Researcher: What is the target?

Modeller: It is the RNA chaperone Hfq from a Deltaproteobacteria bacterium. The site combines a helix near the N-terminus with a strand and loop toward the C-terminus.

Researcher: The target sequence is: MERAKINVQDQVLNVSRKERVLVEIQLMGGEKIRGHIQSFDEYCIWLKQEDGKETMVYKHALISLTPQTPILLSKKELSKEGQ

The starting binder, a nanobody, is: EVQLLESGGGLVQAGDSLRLSCAASGRTSSIATMGWFRQAPGKEREFVAAIILDFGITYYADSVKGRFTISRDNAKNTVYLQMNSLKPEDTAIYYCAASRKYIFSNEQPPSLYDYWGQGTQVTVSS

Backbone model:
């Protein structure tokens, strides 16, 4: 169950990165950061904000991710083809 | 312009089960997460359960974990809350809610949700 939740989070991150969608990330404590996902690994997400500022966010602090334009999760992406 | 319609509330005895349904209509394609909240008289609206629709991944408040199960039928744009082993403290108005956010937490404030149903009363007598 915990691993499945990590996998879903990573799938949403990867689609958002590949489609270059502006996202809003809400963190524990209520802070919101807007940017484009550059990369991520097991622990961290690297964001580039619209002013060019680059910020690293810890995954354990992430509460929610909101794509500012809709993303479409294809059957290929849900099955993790090509990732 | 998303509408949420709850059903299935009622009066039951402690230990009974009850199943709530929430049908979503309108522009539902942007909804990423659906869930249930409840509000007892004189208390704040509190998180109960949520599901990320495309993945079927679920989150629960500690107070209901193991007793309540959220599920979905994406073909019907409907989510369900199966409530087992009901207790008098589960008495509340239960609200369906929907969000455009992908929400990854067992602690979810109501401010994360964009659309709300009108609520259905669940009363559990001892």
């Amino acid at each position: 169950m915990e691993r499945a939740k990590i996998n879903v989070q990573d799938q949403v991150l990867n689609v958002s990165r590949k489609e270059r969608v502006l996202v809003e990330i809400q963190l524990m404590g209520g802070e919101k950061i807007r940017g484009h996902i550059q990369s991520f690994d097991e622990y961290c997400i690297w964001l580039k904000q619209e002013d060019g500022k680059e910020t690293m966010v810890y995954k354990h602090a992430l509460i929610s991710l909101t794509p500012q334009t809709p993303i479409l999760l294809s059957k290929k992406e849900l099955s993790k083809e090509g990732q | 312009e998303v509408q949420l319609l709850e059903s299935g509330g009622g009066l039951v005895q402690a230990g009974d089960s009850l199943r709530l349904s929430c049908a979503a209509s309108g522009r539902t394609s942007s909804i990423a997460t659906m869930g249930w909240f409840r509000q007892a008289p004189g208390k704040e609206r509190e998180f109960v359960a949520a599901i990320i629709l495309d993945f079927g991944i679920t989150y629960y408040a500690d107070s209901v974990k193991g007793r309540f199960t959220i599920s979905r039928d994406n073909a019907k744009n409907t989510v369900y809350l199966q409530m087992n082993s009901l207790k008098p403290e589960d008495t509340a108005i239960y609200y369906c809610a929907a969000s455009r956010k992908y929400i990854f937490s067992n602690e979810q404030p109501p401010s994360l949700y964009d659309y709300w149903g009108q609520g259905t009363q669940v009363t559990v007598s001892s």

Modeller: Numbering runs sequentially along each chain, without an antibody scheme. The structures are predictions, and every binding outcome is computed from their interfaces rather than measured.

Researcher: What does N106→R do in the binder's CDR3?

Modeller: N106 only grazes the target's K5. The mutant is a poorer predicted binder than the starting design. R106 finds no stable partner, and although binder S105 gains contact with target I63, binder I57, I103 and F104 lose target A4, S64 and V12, respectively. A positive charge near K5 may be unwelcome.

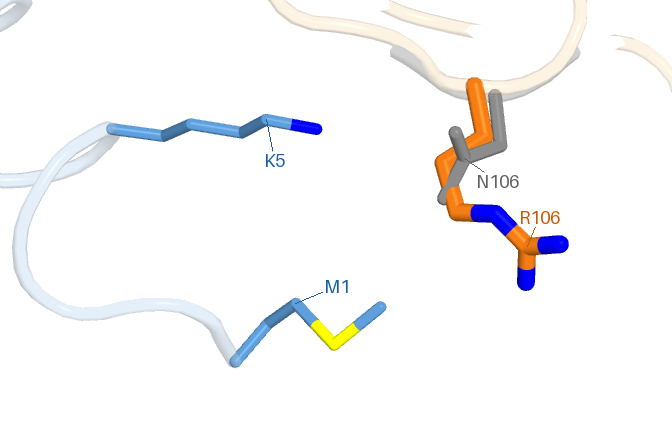
N106→R near target M1 and K5, with the old side chain gray, the new one orange and target residues blue. Here and below, any dashes link polar atoms that lie close in one sampled model; the description keeps to bonds found in a majority of the models.

Researcher: And Y59→M, in CDR2?

Modeller: Y59 lies against the target's K5. Predicted binding is greatly reduced, and the binder has no reliable placement. A flat ring may support the lysine's long side chain better than flexible methionine can.

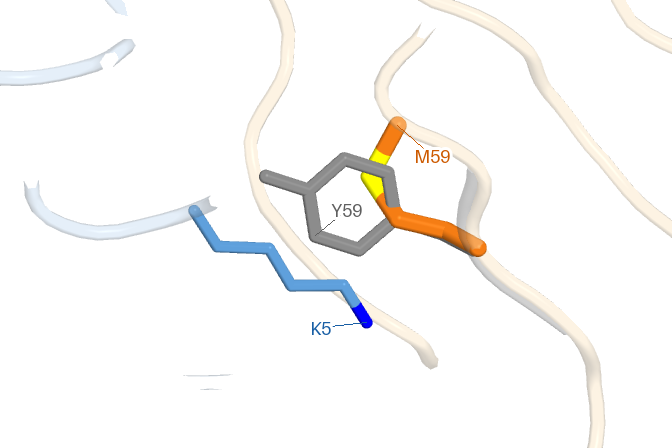
Y59→M near target K5, overlaid on the earlier pose.

Researcher: What about Y59→F together with K101→L?

Modeller: Besides Y59's contact with K5, this involves K101 in CDR3, which rests on the target's strand at S64 and T66. The pair scores far below the starting design, with no dependable pose. Both edits remove polar groups, but their effects cannot be separated.

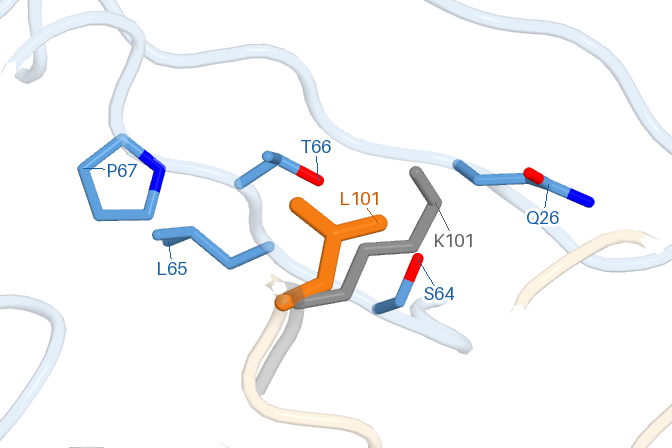
K101→L near target Q26, S64 and T66, overlaid on the earlier pose.

Researcher: How do F55→V and Y102→L fare?

Modeller: F55 in CDR2 covers target V8, V12 and L73. Y102 in CDR3 meets V12, P67 and L73, and its backbone hydrogen-bonds to that of L65. The edits are expected to hurt badly, and no convincing complex emerges. Smaller side chains may leave this hydrophobic patch underfilled, though either edit could be responsible.

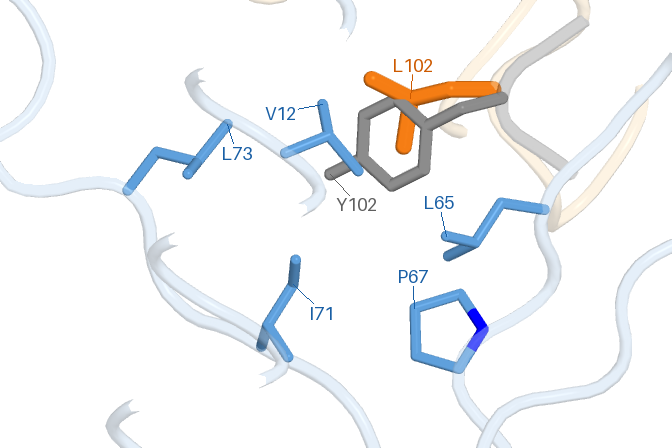
Y102→L near target V12, L65, P67 and L73, overlaid on the earlier pose.

Researcher: What happens with T58→D and F104→L?

Modeller: T58 in CDR2 uses its backbone to hydrogen-bond to target K5. F104 in CDR3 sits against Q9, V12 and L62 and pairs its backbone with that of I63. This is a much poorer predicted binder, whose position is uncertain. Any attraction between aspartate and K5 is apparently too little to preserve the interface.

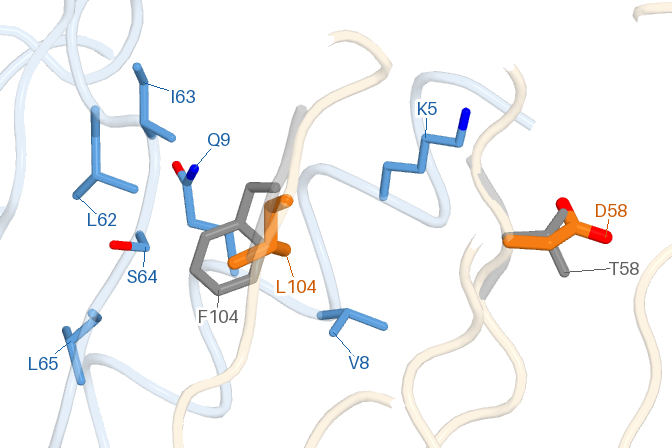
T58→D and F104→L near target K5, Q9, L62 and I63, overlaid on the earlier pose.

Researcher: And T58→Q with Y102→M?

Modeller: T58 again supplies the bond to K5, and Y102 the packing against V12, P67 and L73. Predicted binding is sharply reduced, without a trustworthy pose. Both mutants lacking the ring at 102 fare badly, which suggests it matters, but each carries another edit.

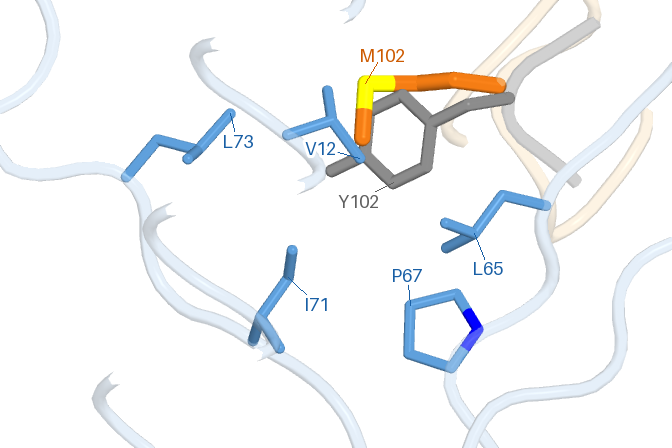
Y102→M near target V12, L65, P67 and L73, overlaid on the earlier pose.

Researcher: What do F55→P and E107→K do?

Modeller: F55 covers target V8, V12 and L73, while E107 in CDR3 has no lasting contact. The mutant is a much better predicted binder and becomes the current lead, with both edits carried forward. P55 keeps only V8, and K107 has no stable partner either. However, binder I52 now reaches V8, and F104 adds V8 and S64. Proline may shape CDR2 for a closer fit, or the charge reversal may act indirectly, so neither edit can take the credit alone.

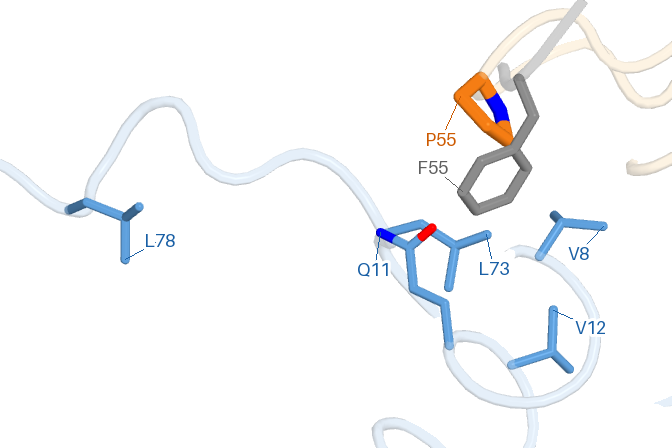
F55→P near target V8, Q11, V12 and L73.

Researcher: How about D54→Q and I57→Y, both in CDR2?

Modeller: In the current lead, D54 hydrogen-bonds to the backbone of target S74, and I57 nestles against A4, K5 and V8. The mutant scores far below that lead. Q54 merely brushes L73, Y57 keeps only V8, and binder Y59 loses K5. The larger side chains seem to loosen CDR2 at both the loop and the helix.

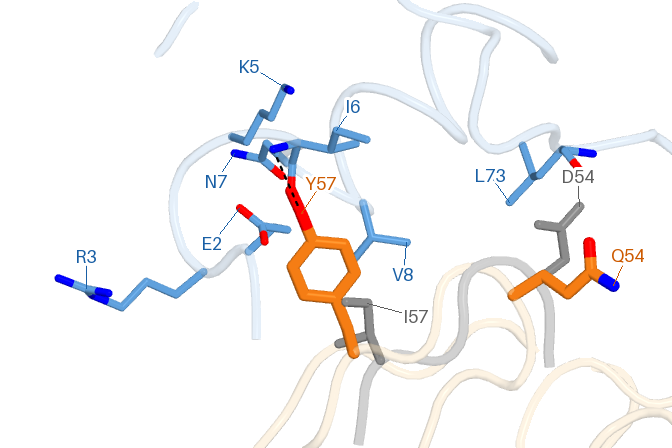
D54→Q and I57→Y near target K5, V8 and L73.

Researcher: What does F104→M do?

Modeller: F104 now touches target V8, Q9, V12, L62 and S64, alongside its backbone bond with I63. The edit is expected to hurt greatly, and the binder's placement becomes unreliable. Methionine is hydrophobic, but probably lacks the broad, rigid shape that bridges helix and strand.

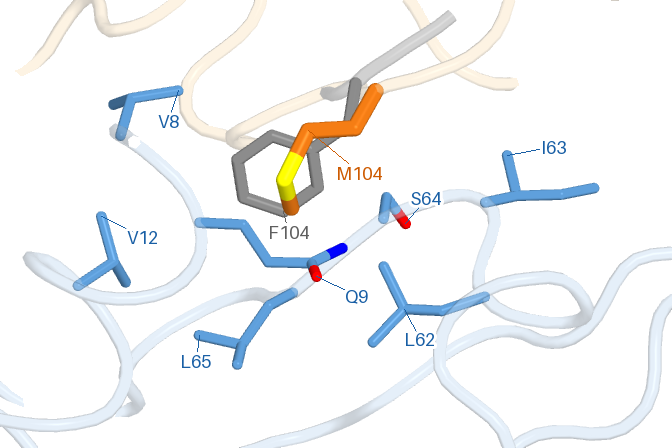
F104→M near target V8, Q9, V12, L62 and I63.

Researcher: And K101→H?

Modeller: K101 lies across target S64 and T66. Histidine gives a far poorer predicted binder with no settled pose. Its stiff ring may fit badly against the strand, where lysine can bend aside.

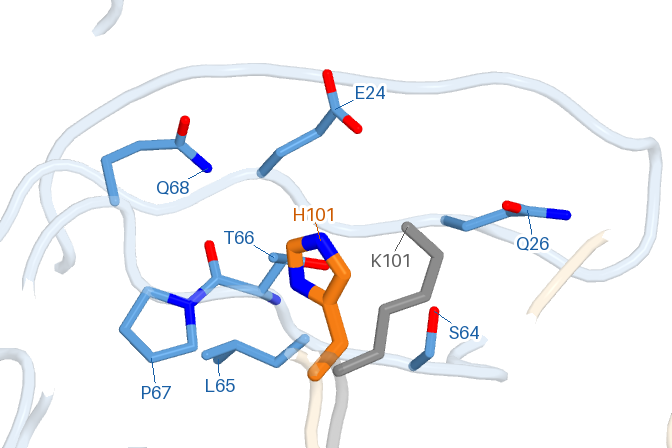
K101→H near target Q26, S64 and T66, overlaid on the earlier pose.

Researcher: What comes of D54→E with Q108→Y?

Modeller: D54 bonds to the backbone of target S74, while Q108 in CDR3 has no regular partner. Predicted binding is strongly reduced. E54 only skims L73 and S74, and Y108 makes no lasting contact. Binder S105 gains a backbone bond with target I63, but binder I103 loses S64. Glutamate keeps the charge yet may be too long for the bond to S74, although Q108→Y could also contribute.

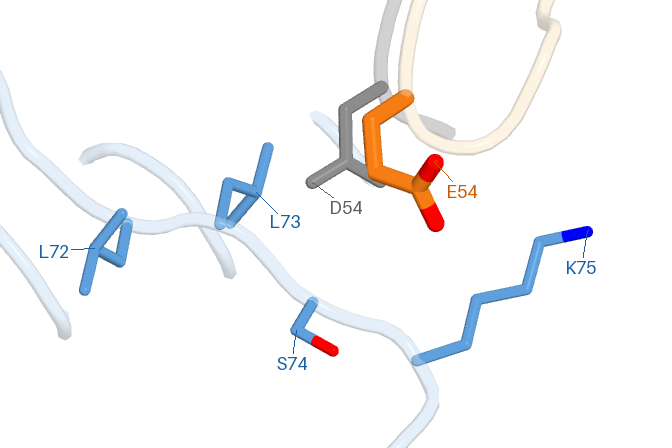
D54→E near target L73, S74 and K75.

Researcher: What about I57→Y alone?

Modeller: I57 contacts the target's helix at A4, K5 and V8. The mutant scores below the current lead. Y57 retains K5 and V8 but loses A4, and binder Y59 loses K5, while binder D54 gains a bond to the backbone of L73. The ring may crowd its neighbor off the helix. The drop is milder than when D54→Q accompanies it, suggesting that edit has its own cost.

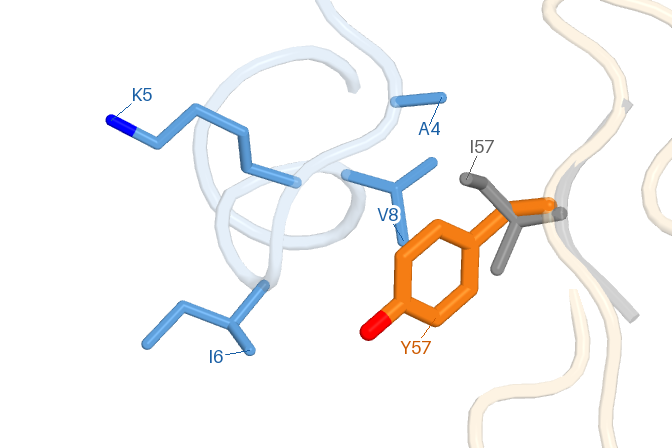
I57→Y near target A4, K5 and V8.

Researcher: How does F104→Q fare?

Modeller: F104 spans the helix and the strand, including target V8, V12 and L62. Predicted binding is again greatly reduced, with no credible pose. A polar amide is probably a poor substitute for a ring among these largely hydrophobic neighbors.

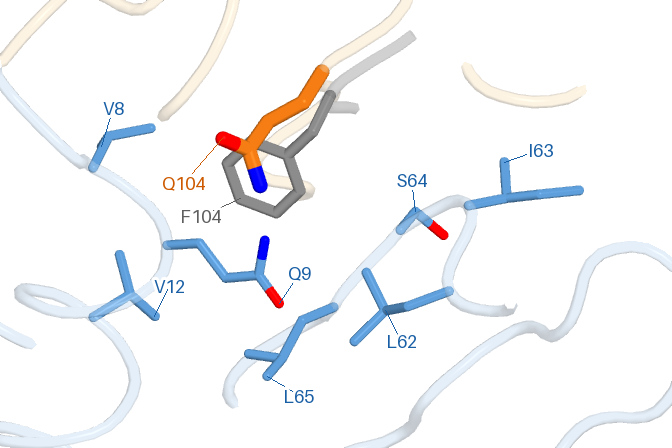
F104→Q near target V8, Q9, V12 and L62.

Researcher: And I103→S, in CDR3?

Modeller: I103 rests against target S64. Serine is expected to hurt considerably. It hydrogen-bonds to the backbone of I63, but binder F104 loses its own backbone bond there, and binder I57 and Y59 both lose K5. New contacts from binder D54 to L73 and binder L112 to I63 do not compensate. Branched isoleucine favors an extended backbone, so it may keep CDR3 aligned with the strand.

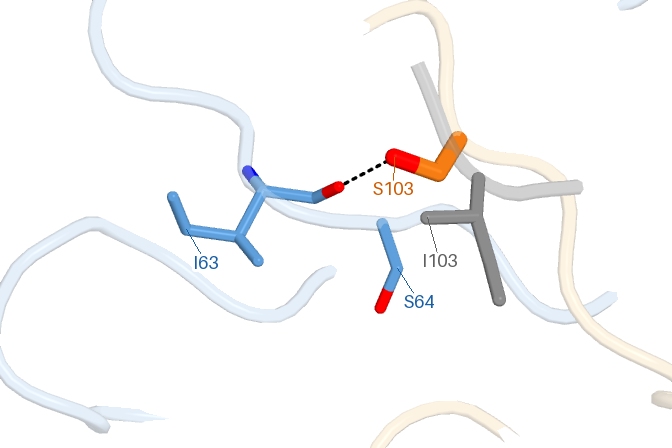
I103→S near target I63 and S64.

Researcher: What does I57→P do?

Modeller: I57 fits against target A4, K5 and V8. This mutant scores well below the current lead. P57 reaches only V8. As with tyrosine, the A4 contact disappears, suggesting that isoleucine's shape suits this stretch of helix.

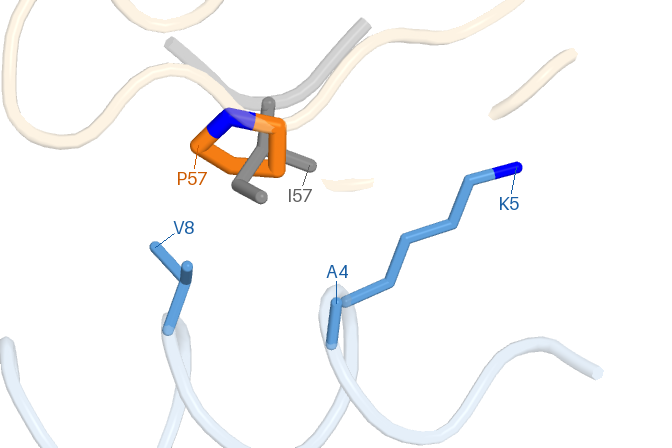
I57→P near target A4, K5 and V8.

Researcher: And I103→N?

Modeller: I103 provides nonpolar contact with target S64. The mutant is a much poorer predicted binder, and its pose is unresolved. Asparagine is close to isoleucine in size, so polarity or backbone preference is the likelier problem, consistent with serine.

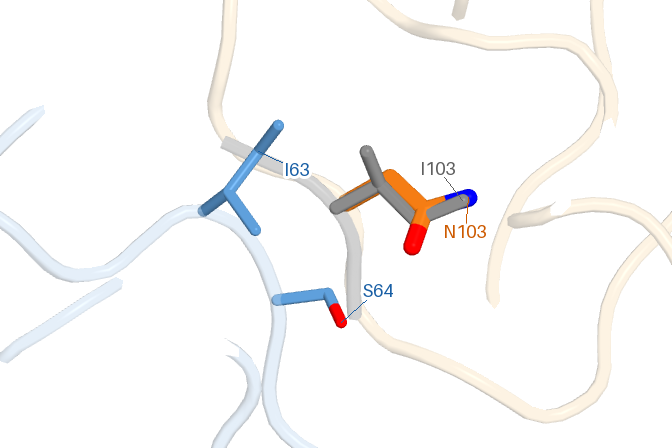
I103→N near target I63 and S64, overlaid on the earlier pose.

Researcher: What happens with F104→L by itself?

Modeller: F104 contacts target V8, Q9, V12, L62 and S64. With leucine, predicted binding is heavily reduced. L104 keeps Q9, L62 and the backbone bond with I63, but misses V8, V12 and S64. Binder I103 also loses S64, while binder L112 gains I63. Taken with methionine and glutamine, this suggests the position needs the reach of an aromatic ring.

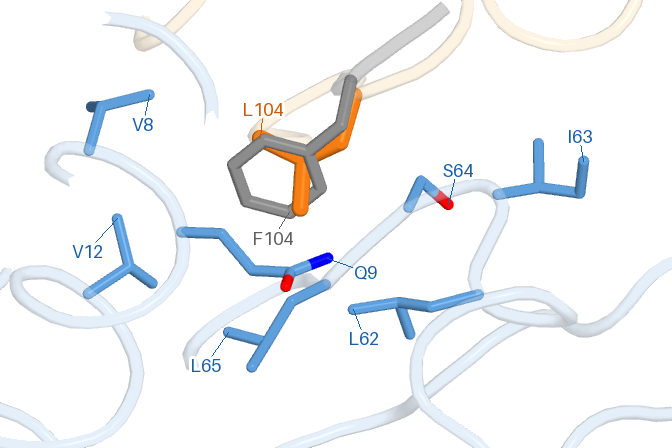
F104→L near target V8, Q9, V12, L62 and I63.

Researcher: What about K101→S?

Modeller: K101 lies against target S64 and T66. Predicted binding is improved, and this mutant becomes the current lead. S101 hydrogen-bonds to T66, and binder D54 gains packing against S74. A small hydroxyl side chain seems to suit the threonine, offering a bond that leucine cannot make without the bulk of histidine.

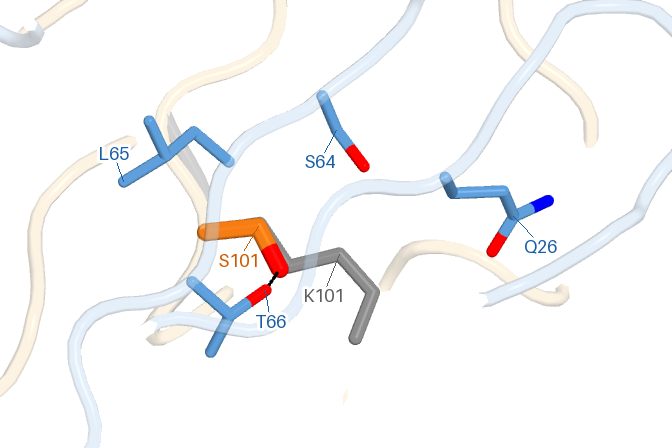
K101→S near target Q26, S64, L65 and T66.

Researcher: Which design is best overall?

Modeller: It carries F55→P, K101→S and E107→K, and is a far better predicted binder than the start, with a confidently modelled interface. Its sequence is: EVQLLESGGGLVQAGDSLRLSCAASGRTSSIATMGWFRQAPGKEREFVAAIILDPGITYYADSVKGRFTISRDNAKNTVYLQMNSLKPEDTAIYYCAASRSYIFSNKQPPSLYDYWGQGTQVTVSS

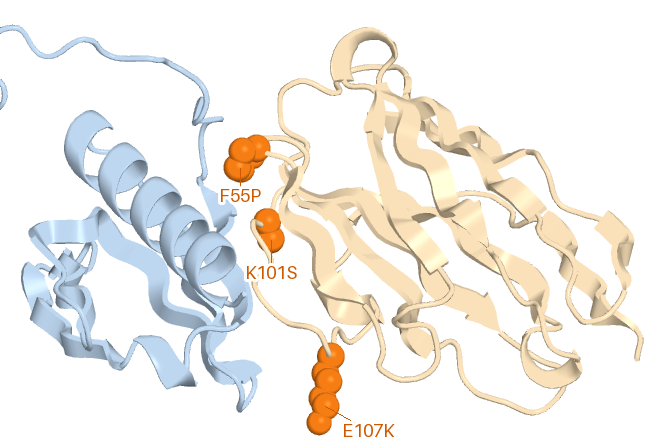
The final complex, with the target pale blue, the binder pale orange and side chains that differ from the start as orange spheres.

Researcher: What does this target want from a binder?

Modeller: The predictions favor a CDR3 that runs along the target's strand, with binder Y102 and F104 pairing their backbones with L65 and I63. F104 should stay aromatic to reach target V8, V12 and L62. Y102 covers V12, P67, I71 and L73 and probably needs its ring too, though it is never edited alone. Binder position 103 favors branched, nonpolar isoleucine, and 101 a small hydrogen-bonding residue facing T66.

In CDR2, the predictions favor I57 against the helix, Y59 on target K5, and the short D54 bonding to S74. Proline at 55 and lysine at 107 are supported only as a pair. The models argue against replacing the rings at binder 59 and 104 with non-aromatic side chains, and against polar residues at 103, tyrosine or proline at 57, histidine at 101, arginine at 106 and, less certainly, longer side chains at 54.